Interviewer: The target is a bacterial DUF4258 domain-containing protein, possibly just one domain of it, and the binder is a nanobody.

Target sequence: MKIKFSFHAIERIKERGIEKSIIFDAIASPDKMETSSVKSDRFLFKKIYFNLQHKRDHLLIIVCEKEEDVLKVITIIDTSKISKHF

Starting nanobody: QVQLVESGGGLVQAGGSLRLSCAASGRLSSYLALGWFRQAPGKERDIVAAILNGDDDTYYADSVKGRFTISRDNAKNTVYLQMNSLKPEDTAVYYCNAARLDSPTGRFYTSWGQGTQVTVSS

A model of the two together, with the target as the first chain:
Amino acid sequence: MKIKFSFHAIERIKERGIEKSIIFDAIASPDKMETSSVKSDRFLFKKIYFNLQHKRDHLLIIVCEKEEDVLKVITIIDTSKISKHF
Amino acid sequence: QVQLVESGGGLVQAGGSLRLSCAASGRLSSYLALGWFRQAPGKERDIVAAILNGDDDTYYADSVKGRFTISRDNAKNTVYLQMNSLKPEDTAVYYCNAARLDSPTGRFYTSWGQGTQVTVSS
């Protein structure tokens, strides 16, 4: 299965200043991976990481949709509200 | 389900080279991500290099950029890490990693090899 990033996801990663190491680590070794209860072709990669700018742990959520043999990264969410979203 | 076997580690002097290999039990083109991680004594396991399947996206840790090269051979189902200009700080156990999303079930699998020791003497 291939993974591809949408233009929107790339722009969100740049805007949030998420290092490439954290993106690749979240896909290769997520802390949690979920399917959406509402949309079965939607997948969430969740990774807790230390955010250097804010000097605290954040939760990175990589939001994907599966289309045939492609997993498309639609967007990312980066939040300090770990317990609410993990 | 997926077995990964690393080889090619050993003892080498600073400035030397090693090539690590990771043989996979399945087709490499079926994985979302393939990578090398390392763990030095008393430290957390860290990502060294990775390939995402699809966009030729590769990642290298800043500490290895320009010295290490990740590659794959789909015909041999093998992932490689070419390590040049080795430093004592590169001393660690190196692990191969593969991530797969099983399409029929929607289940995600992360597989790790047993690791291969790389020791770089000064």
């Amino acid at each position: 299965m291939k993974i591809k990033f949408s233009f929107h996801a790339i722009e969100r990663i740049k805007e949030r200043g998420i290092e490439k190491s954290i993106i690749f680590d979240a896909i290769a070794s997520p802390d949690k991976m979920e399917t959406s209860s509402v949309k079965s072709d939607r997948f969430l990669f969740k990774k807790i990481y230390f955010n250097l700018q804010h000097k605290r742990d954040h939760l990175l959520i990589i939001v994907c949709e599966k289309e045939e043999d492609v997993l498309k990264v639609i967007t990312i969410i980066d939040t300090s509200k770990i317990s609410k979203h993990f | 389900q997926v077995q990964l076997v690393e080889s090619g580690g050993g003892l080498v002097q600073a400035g030397g080279s090693l090539r690590l290999s990771c043989a996979a039990s399945g087709r490499l083109s079926s994985y979302l991500a393939l990578g090398w991680f390392r763990q030095a004594p008393g430290k957390e396991r860290d990502i060294v290099a990775a390939i995402l399947n699809g966009d030729d996206d590769t990642y290298y840790a800043d500490s290895v950029k320009g010295r290490f090269t990740i590659s794959r051979d789909n015909a041999k189902n093998t992932v490689y890490l070419q390590m040049n200009s080795l430093k004592p700080e590169d001393t660690a156990v190196y692990y191969c990693n593969a991530a797969r999303l099983d399409s029929p079930t929607g289940r995600f699998y992360t597989s790790w090899g047993q690791g291969t020791q790389v020791t770089v003497s000064s």

Where is the site?

Designer: It spans the target's N-terminal strand from Met1, a helical stretch from Lys20 to Ala28, and nearby loop and strand residues, including Phe43, Phe45 and Leu71. Numbering is sequential along each chain, without an antibody scheme. All structures and outcomes here are computed, not measured.

Interviewer: Each trial mutates the best nanobody so far, the template. What is the net effect of Tyr59Ile with Phe108Ile?

Designer: A large predicted loss in binding. The binder's Tyr59 lies against target Lys20, Ser21 and Phe24, and its Phe108 against Pro30, Met33 and Phe45. Isoleucines may cover those surfaces poorly, but the variant has no reliable pose to check.

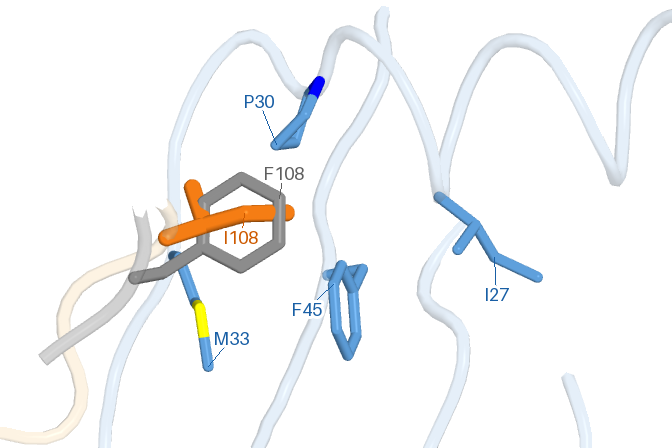
Phe108Ile near Ile27, Pro30, Met33 and Phe45, with the old side chain gray, the new one orange and target residues blue. The close-ups each come from a single predicted structure, whose polar contacts are dashed; the discussion ignores those that don't recur across predictions.

Interviewer: Are Tyr31Trp and Leu101Gly expected to increase affinity?

Designer: No, a steep decrease is expected, with no dependable pose. Tyr31 only grazes target Met1, while Leu101 in CDR3 rests on Met1, Phe43 and Leu71. Glycine removes that nonpolar side chain, though either mutation could be responsible.

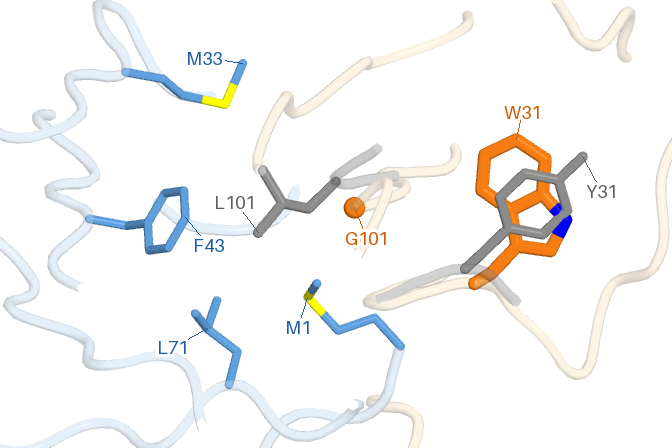
Leu101Gly and Tyr31Trp with target Met1, Met33, Phe43 and Leu71.

Interviewer: With Asn53Val and Gly54Gln, does the binder hold on differently?

Designer: Yes, it is predicted to lose hold badly, and its placement becomes uncertain. In CDR2, Asn53 hydrogen-bonds to the target's Met1 backbone and pairs backbone to backbone with Ile3. Valine cannot make the side-chain bond, and glutamine may crowd the neighboring strand.

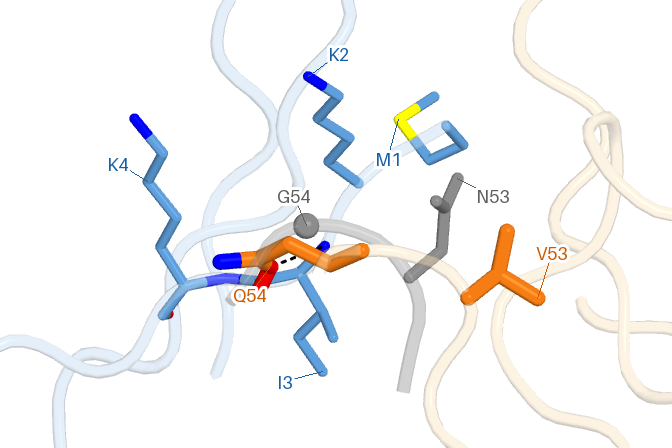
Asn53Val and Gly54Gln beside target Met1, Lys2, Ile3 and Lys4.

Interviewer: Give me a call on Asn53Arg with Asn97Glu.

Designer: Cut; predicted binding is far worse, without a credible pose. Arginine may be too long to replace Asn53's bond to target Met1. Asn97 hardly reaches target Ala28, but a charge there could also matter.

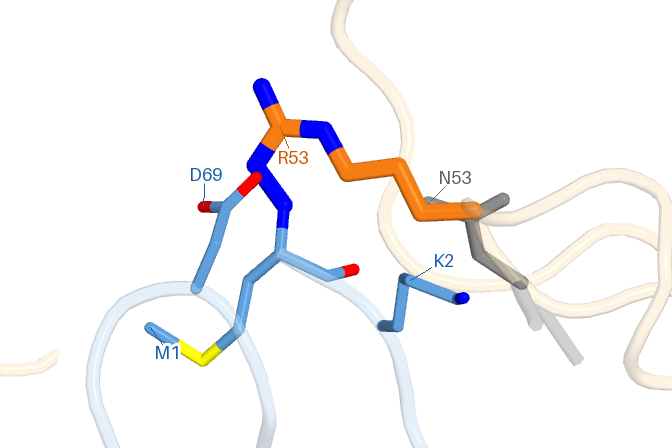
Asn53Arg with target Met1, Lys2 and Asp69.

Interviewer: How would binding shift with Ala33Ile?

Designer: It is predicted to strengthen, so this becomes the template. Ala33 in CDR1 touches only target Ala28, whereas isoleucine also reaches Phe24 and Ile27. The binder's Leu52 gives up Ile27, but the larger side chain apparently fills the space along the helix better.

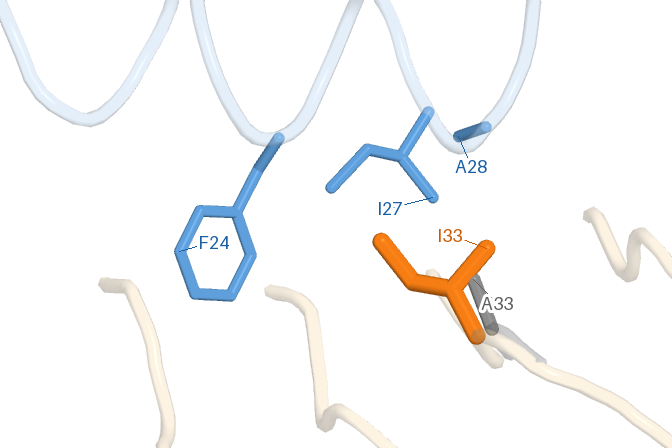
Ala33Ile against target Phe24, Ile27 and Ala28.

Interviewer: Do Leu32Pro and Asp55Gln strengthen or weaken the complex?

Designer: They weaken it sharply in the prediction, leaving no trustworthy pose. Leu32 contacts target Met1 and Leu71, and Asp55 lies against Lys4. Proline may distort CDR1, while glutamine removes a negative charge beside that lysine.

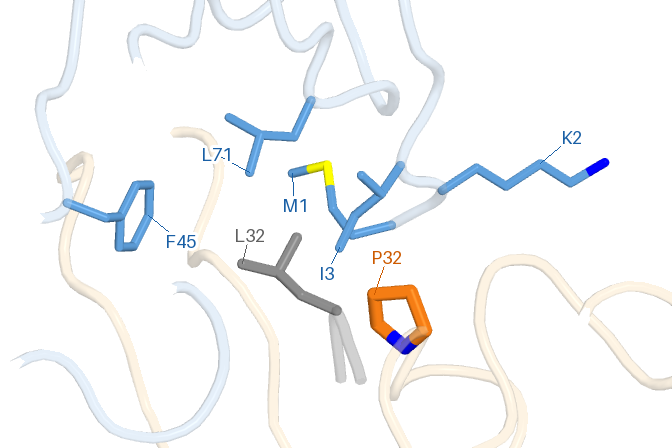
Leu32Pro with target Met1, Lys2, Ile3, Phe45 and Leu71.

Interviewer: What is the net effect of Ser29Tyr with Gly54Val?

Designer: A heavy predicted loss, and the pose is unresolved. The binder's Ser29 shares a backbone hydrogen bond with target Met1, and Gly54 skims Lys2 and Ile3. Extra bulk at either position might obstruct the approach to that strand.

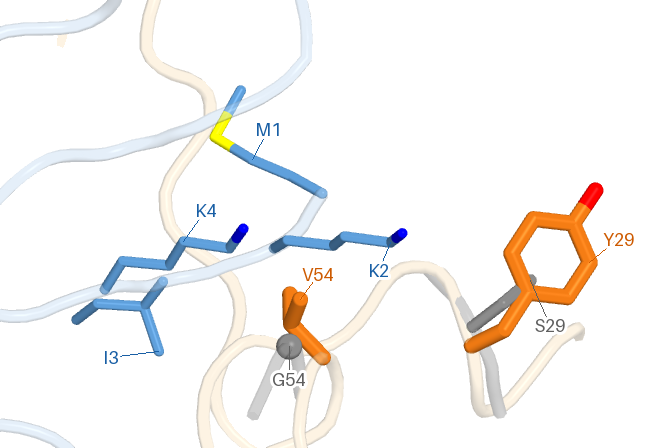
Gly54Val and Ser29Tyr laid onto the template's pose, beside target Met1, Lys2, Ile3 and Lys4.

Interviewer: Should Leu32Ile with Thr110Ser increase affinity?

Designer: Yes, an increase is expected, and both enter the template. Residue 32 keeps target Met1 and trades Leu71 for Ile3, Ile27 and Phase-adjacent Phe45, a broader hydrophobic patch. In CDR3, Thr110 only brushes target Ala28 and Pro30, but serine hydrogen-bonds to Ala28's backbone. Either or both may supply the gain.

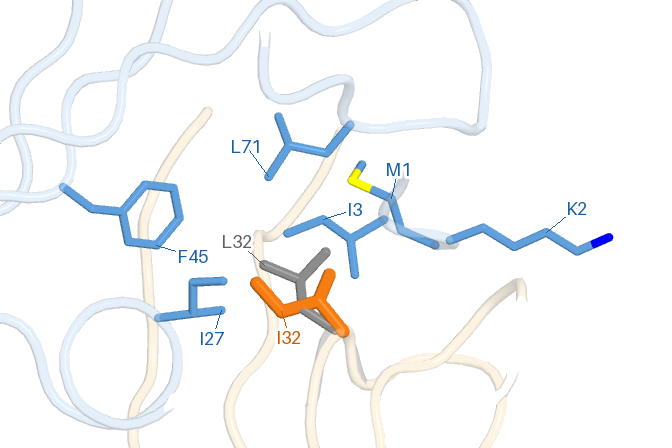
Leu32Ile among target Met1, Ile3, Ile27, Phe45 and Leu71.

Interviewer: Do Ile33Lys and Ser110Asn change the hold?

Designer: Yes, the modelled hold is much poorer, with no convincing pose. Lysine puts a charge where Ile33 meets nonpolar Phe24, Ile27 and Ala28 on the target. Asparagine might also be unable to reproduce Ser110's bond to Ala28.

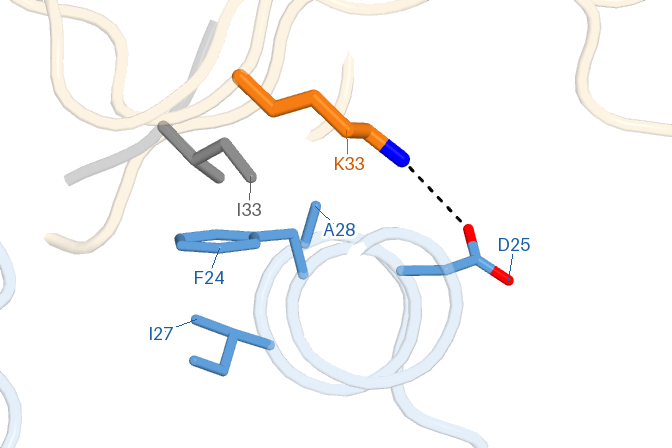
Ile33Lys near target Phe24, Asp25, Ile27 and Ala28.

Interviewer: Keep or cut Ile32Thr?

Designer: Cut; computed binding worsens greatly. Threonine retains target Ile3 and hydrogen-bonds to Met1's backbone, but loses the packing against Met1, Ile27 and Phe45. The binder's Asn53 loses its Met1 bond, and Ser29's passes to Ser30. This single mutation suggests the position needs hydrophobic bulk.

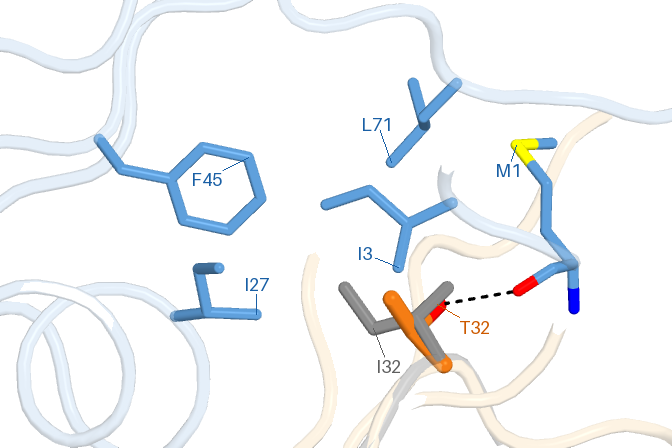
Ile32Thr with target Met1, Ile3, Ile27, Phe45 and Leu71.

Interviewer: How would binding shift with Ser29Pro and Phe108Trp?

Designer: It is predicted to weaken considerably. Proline loses the backbone bond to target Met1. Tryptophan keeps Phe108's partners and adds packing and a backbone hydrogen bond at target Ile27, but the binder's Ile32 loses Ile27 and Phe45. The larger ring may be displacing it.

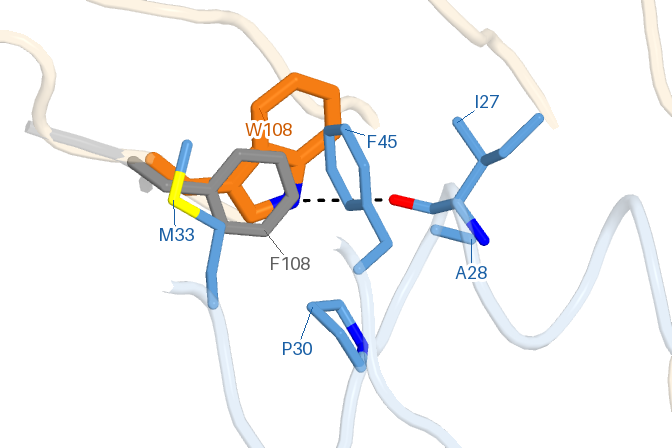
Phe108Trp with target Ile27, Ala28, Pro30, Met33 and Phe45.

Interviewer: Does Ala99Thr strengthen or weaken the complex?

Designer: It weakens the modelled complex markedly. Ala99 rests on target Ala28, and threonine instead hydrogen-bonds to the backbones of Ile27 and Ala28. Yet the binder's Leu101 leaves target Phe43 and Leu71 for Lys66. CDR3 seems to shift, at a cost the new bonds do not repay.

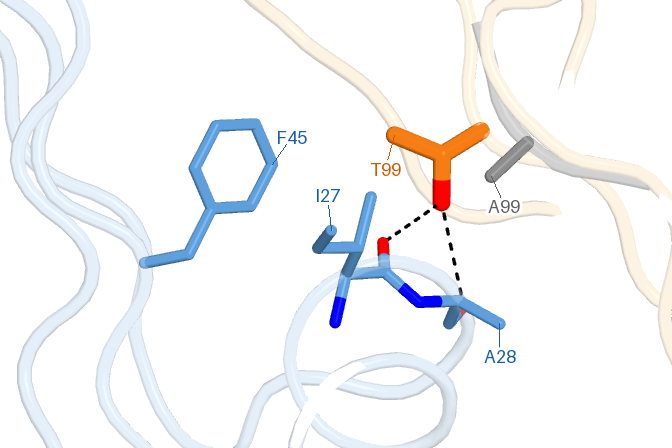
Ala99Thr beside target Ile27, Ala28 and Phe45.

Interviewer: What is the net effect of Ala99Pro with Ser110Arg?

Designer: A large computed loss. Proline scarcely meets target Ala28, and arginine loses serine's bond to it without finding a stable partner. The binder's Ile32, Ile33 and Leu52 each lose a hydrophobic contact too, suggesting a wider disturbance.

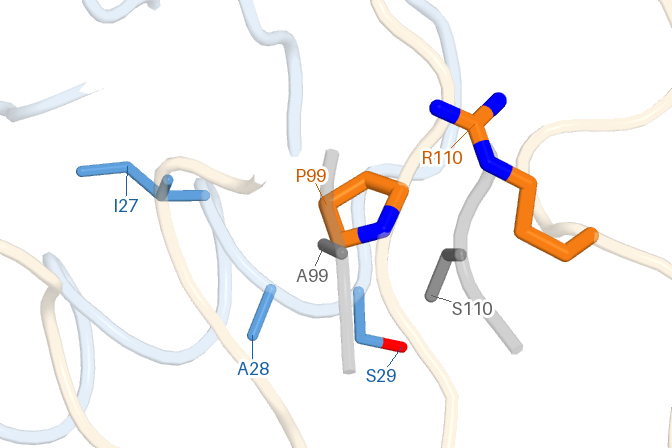
Ala99Pro and Ser110Arg near target Ile27, Ala28 and Ser29.

Interviewer: Are Ser30Thr and Asp57Ser expected to increase affinity?

Designer: No, little change is expected, so the template stays. Either residue at 30 just grazes target Met1. Ser57 gives up Asp57's salt bridge to target Lys20, which perhaps contributes little because water competes for such charges.

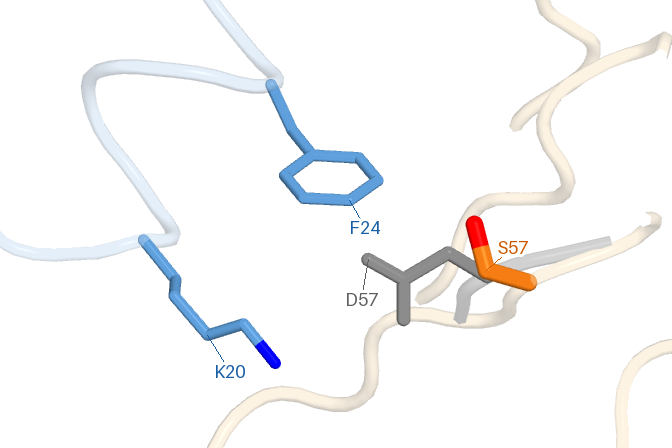
Asp57Ser near target Lys20 and Phe24.

Interviewer: With Leu101Ile and Gly106Asn, is the hold any different?

Designer: Yes, it is predicted to hold better, and both join the template. Ile101 preserves the contacts with target Met1, Phe43 and Leu71. Gly106 makes only glancing contact, whereas asparagine lies on Phe43 and hydrogen-bonds to Asp41 and Lys66. Its amide can both donate and accept, suiting that charged pair. The binder's Ser30 and Ser103 also gain backbone bonds. Neither mutation is tested alone, so the credit stays shared.

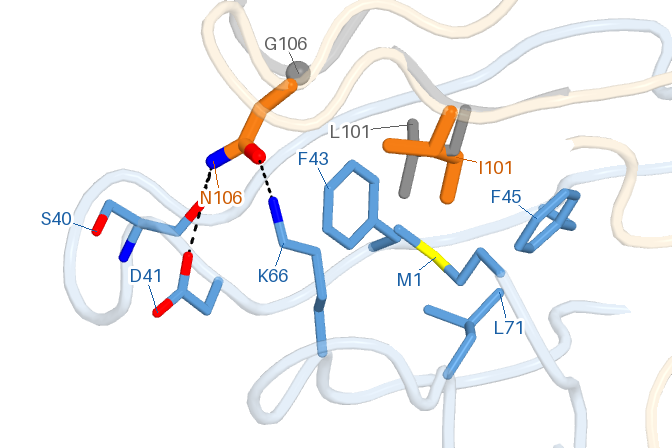
Leu101Ile and Gly106Asn with target Met1, Asp41, Phe43, Lys66 and Leu71.

Interviewer: Your call on Asp57Ile?

Designer: Indifferent; predicted binding is flat, and the template stands. Isoleucine exchanges the Lys20 salt bridge for a faint touch on target Phe24. The binder's Ala50, Thr58 and Asn106 each lose a contact, so the contacts don't readily explain the tie.

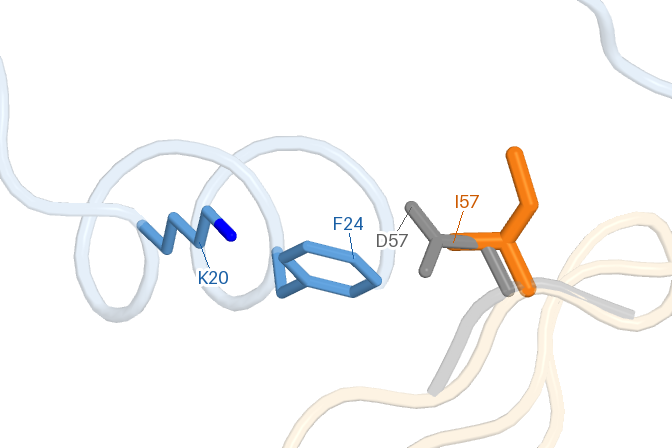
Asp57Ile beside target Lys20 and Phe24.

Interviewer: How would binding shift with Tyr31Ile and Asp57Ile?

Designer: It is predicted to weaken greatly. The salt bridge goes again, but Asp57Ile alone is neutral, which implicates Tyr31Ile. Both tyrosine and isoleucine hardly touch target Met1. However, the binder's Ser30 loses its Met1 bond and Ile32 loses Ile27, so the tyrosine may support CDR1's shape.

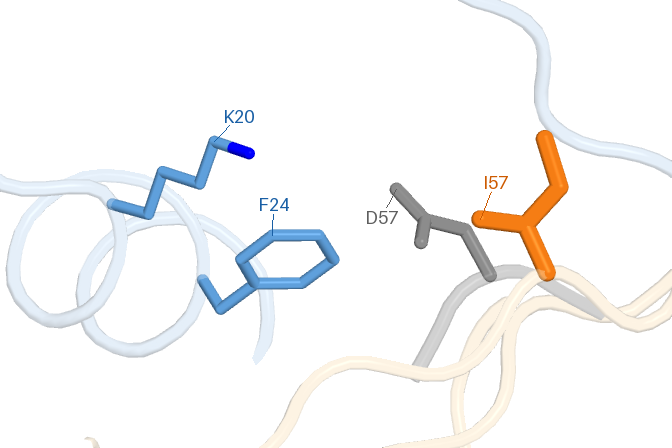
Asp57Ile with target Lys20 and Phe24.

Interviewer: Do Asp57Ile and Thr58Ile strengthen or weaken the complex?

Designer: Neither, by prediction, so they are not kept. Both the salt bridge and Thr58's backbone bond to target Lys20 disappear, while Ile57 settles against Phe24 and the binder's Ala50 leaves it. The Lys20 contacts again look dispensable.

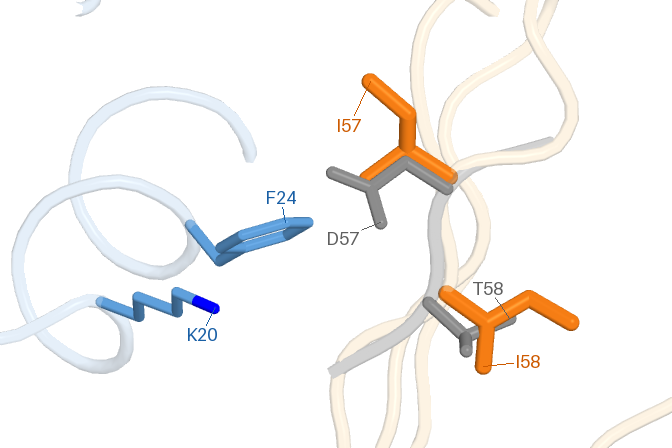
Asp57Ile and Thr58Ile near target Lys20 and Phe24.

Interviewer: Which design is best overall?

Designer: The one carrying Leu32Ile, Ala33Ile, Leu101Ile, Gly106Asn and Thr110Ser. Its predicted binding is far better than the start's, with a confidently modelled interface.

Final nanobody: QVQLVESGGGLVQAGGSLRLSCAASGRLSSYIILGWFRQAPGKERDIVAAILNGDDDTYYADSVKGRFTISRDNAKNTVYLQMNSLKPEDTAVYYCNAARIDSPTNRFYSSWGQGTQVTVSS

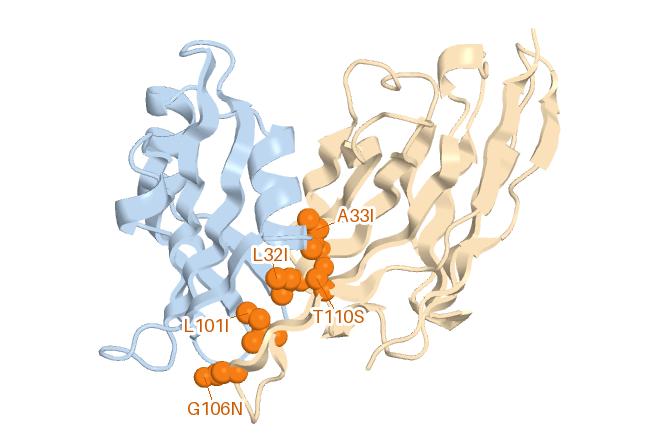
The final complex, with the target pale blue, the binder pale orange and side chains that differ from the start as orange spheres.

Interviewer: What does this target want from a binder?

Designer: The predictions favor isoleucine at binder positions 32, 33 and 101, covering target Met1, Phe24, Ile27, Phe43, Phe45 and Leu71. They favor keeping the aromatics Tyr31, Tyr59 and Phe108 and a small Ala99. Polar contacts come from Asn53 at the N-terminal strand, Asn106 at Asp41 and Lys66, and Ser110 at Ala28. Much of this evidence comes from paired mutations. Position 57 tolerates change.

The predictions argue against polar or charged residues in the hydrophobic patch, prolines in the contacting loops, and probably bulk at Gly54. Above all, they disfavor gaining a hydrogen bond at the expense of hydrophobic packing.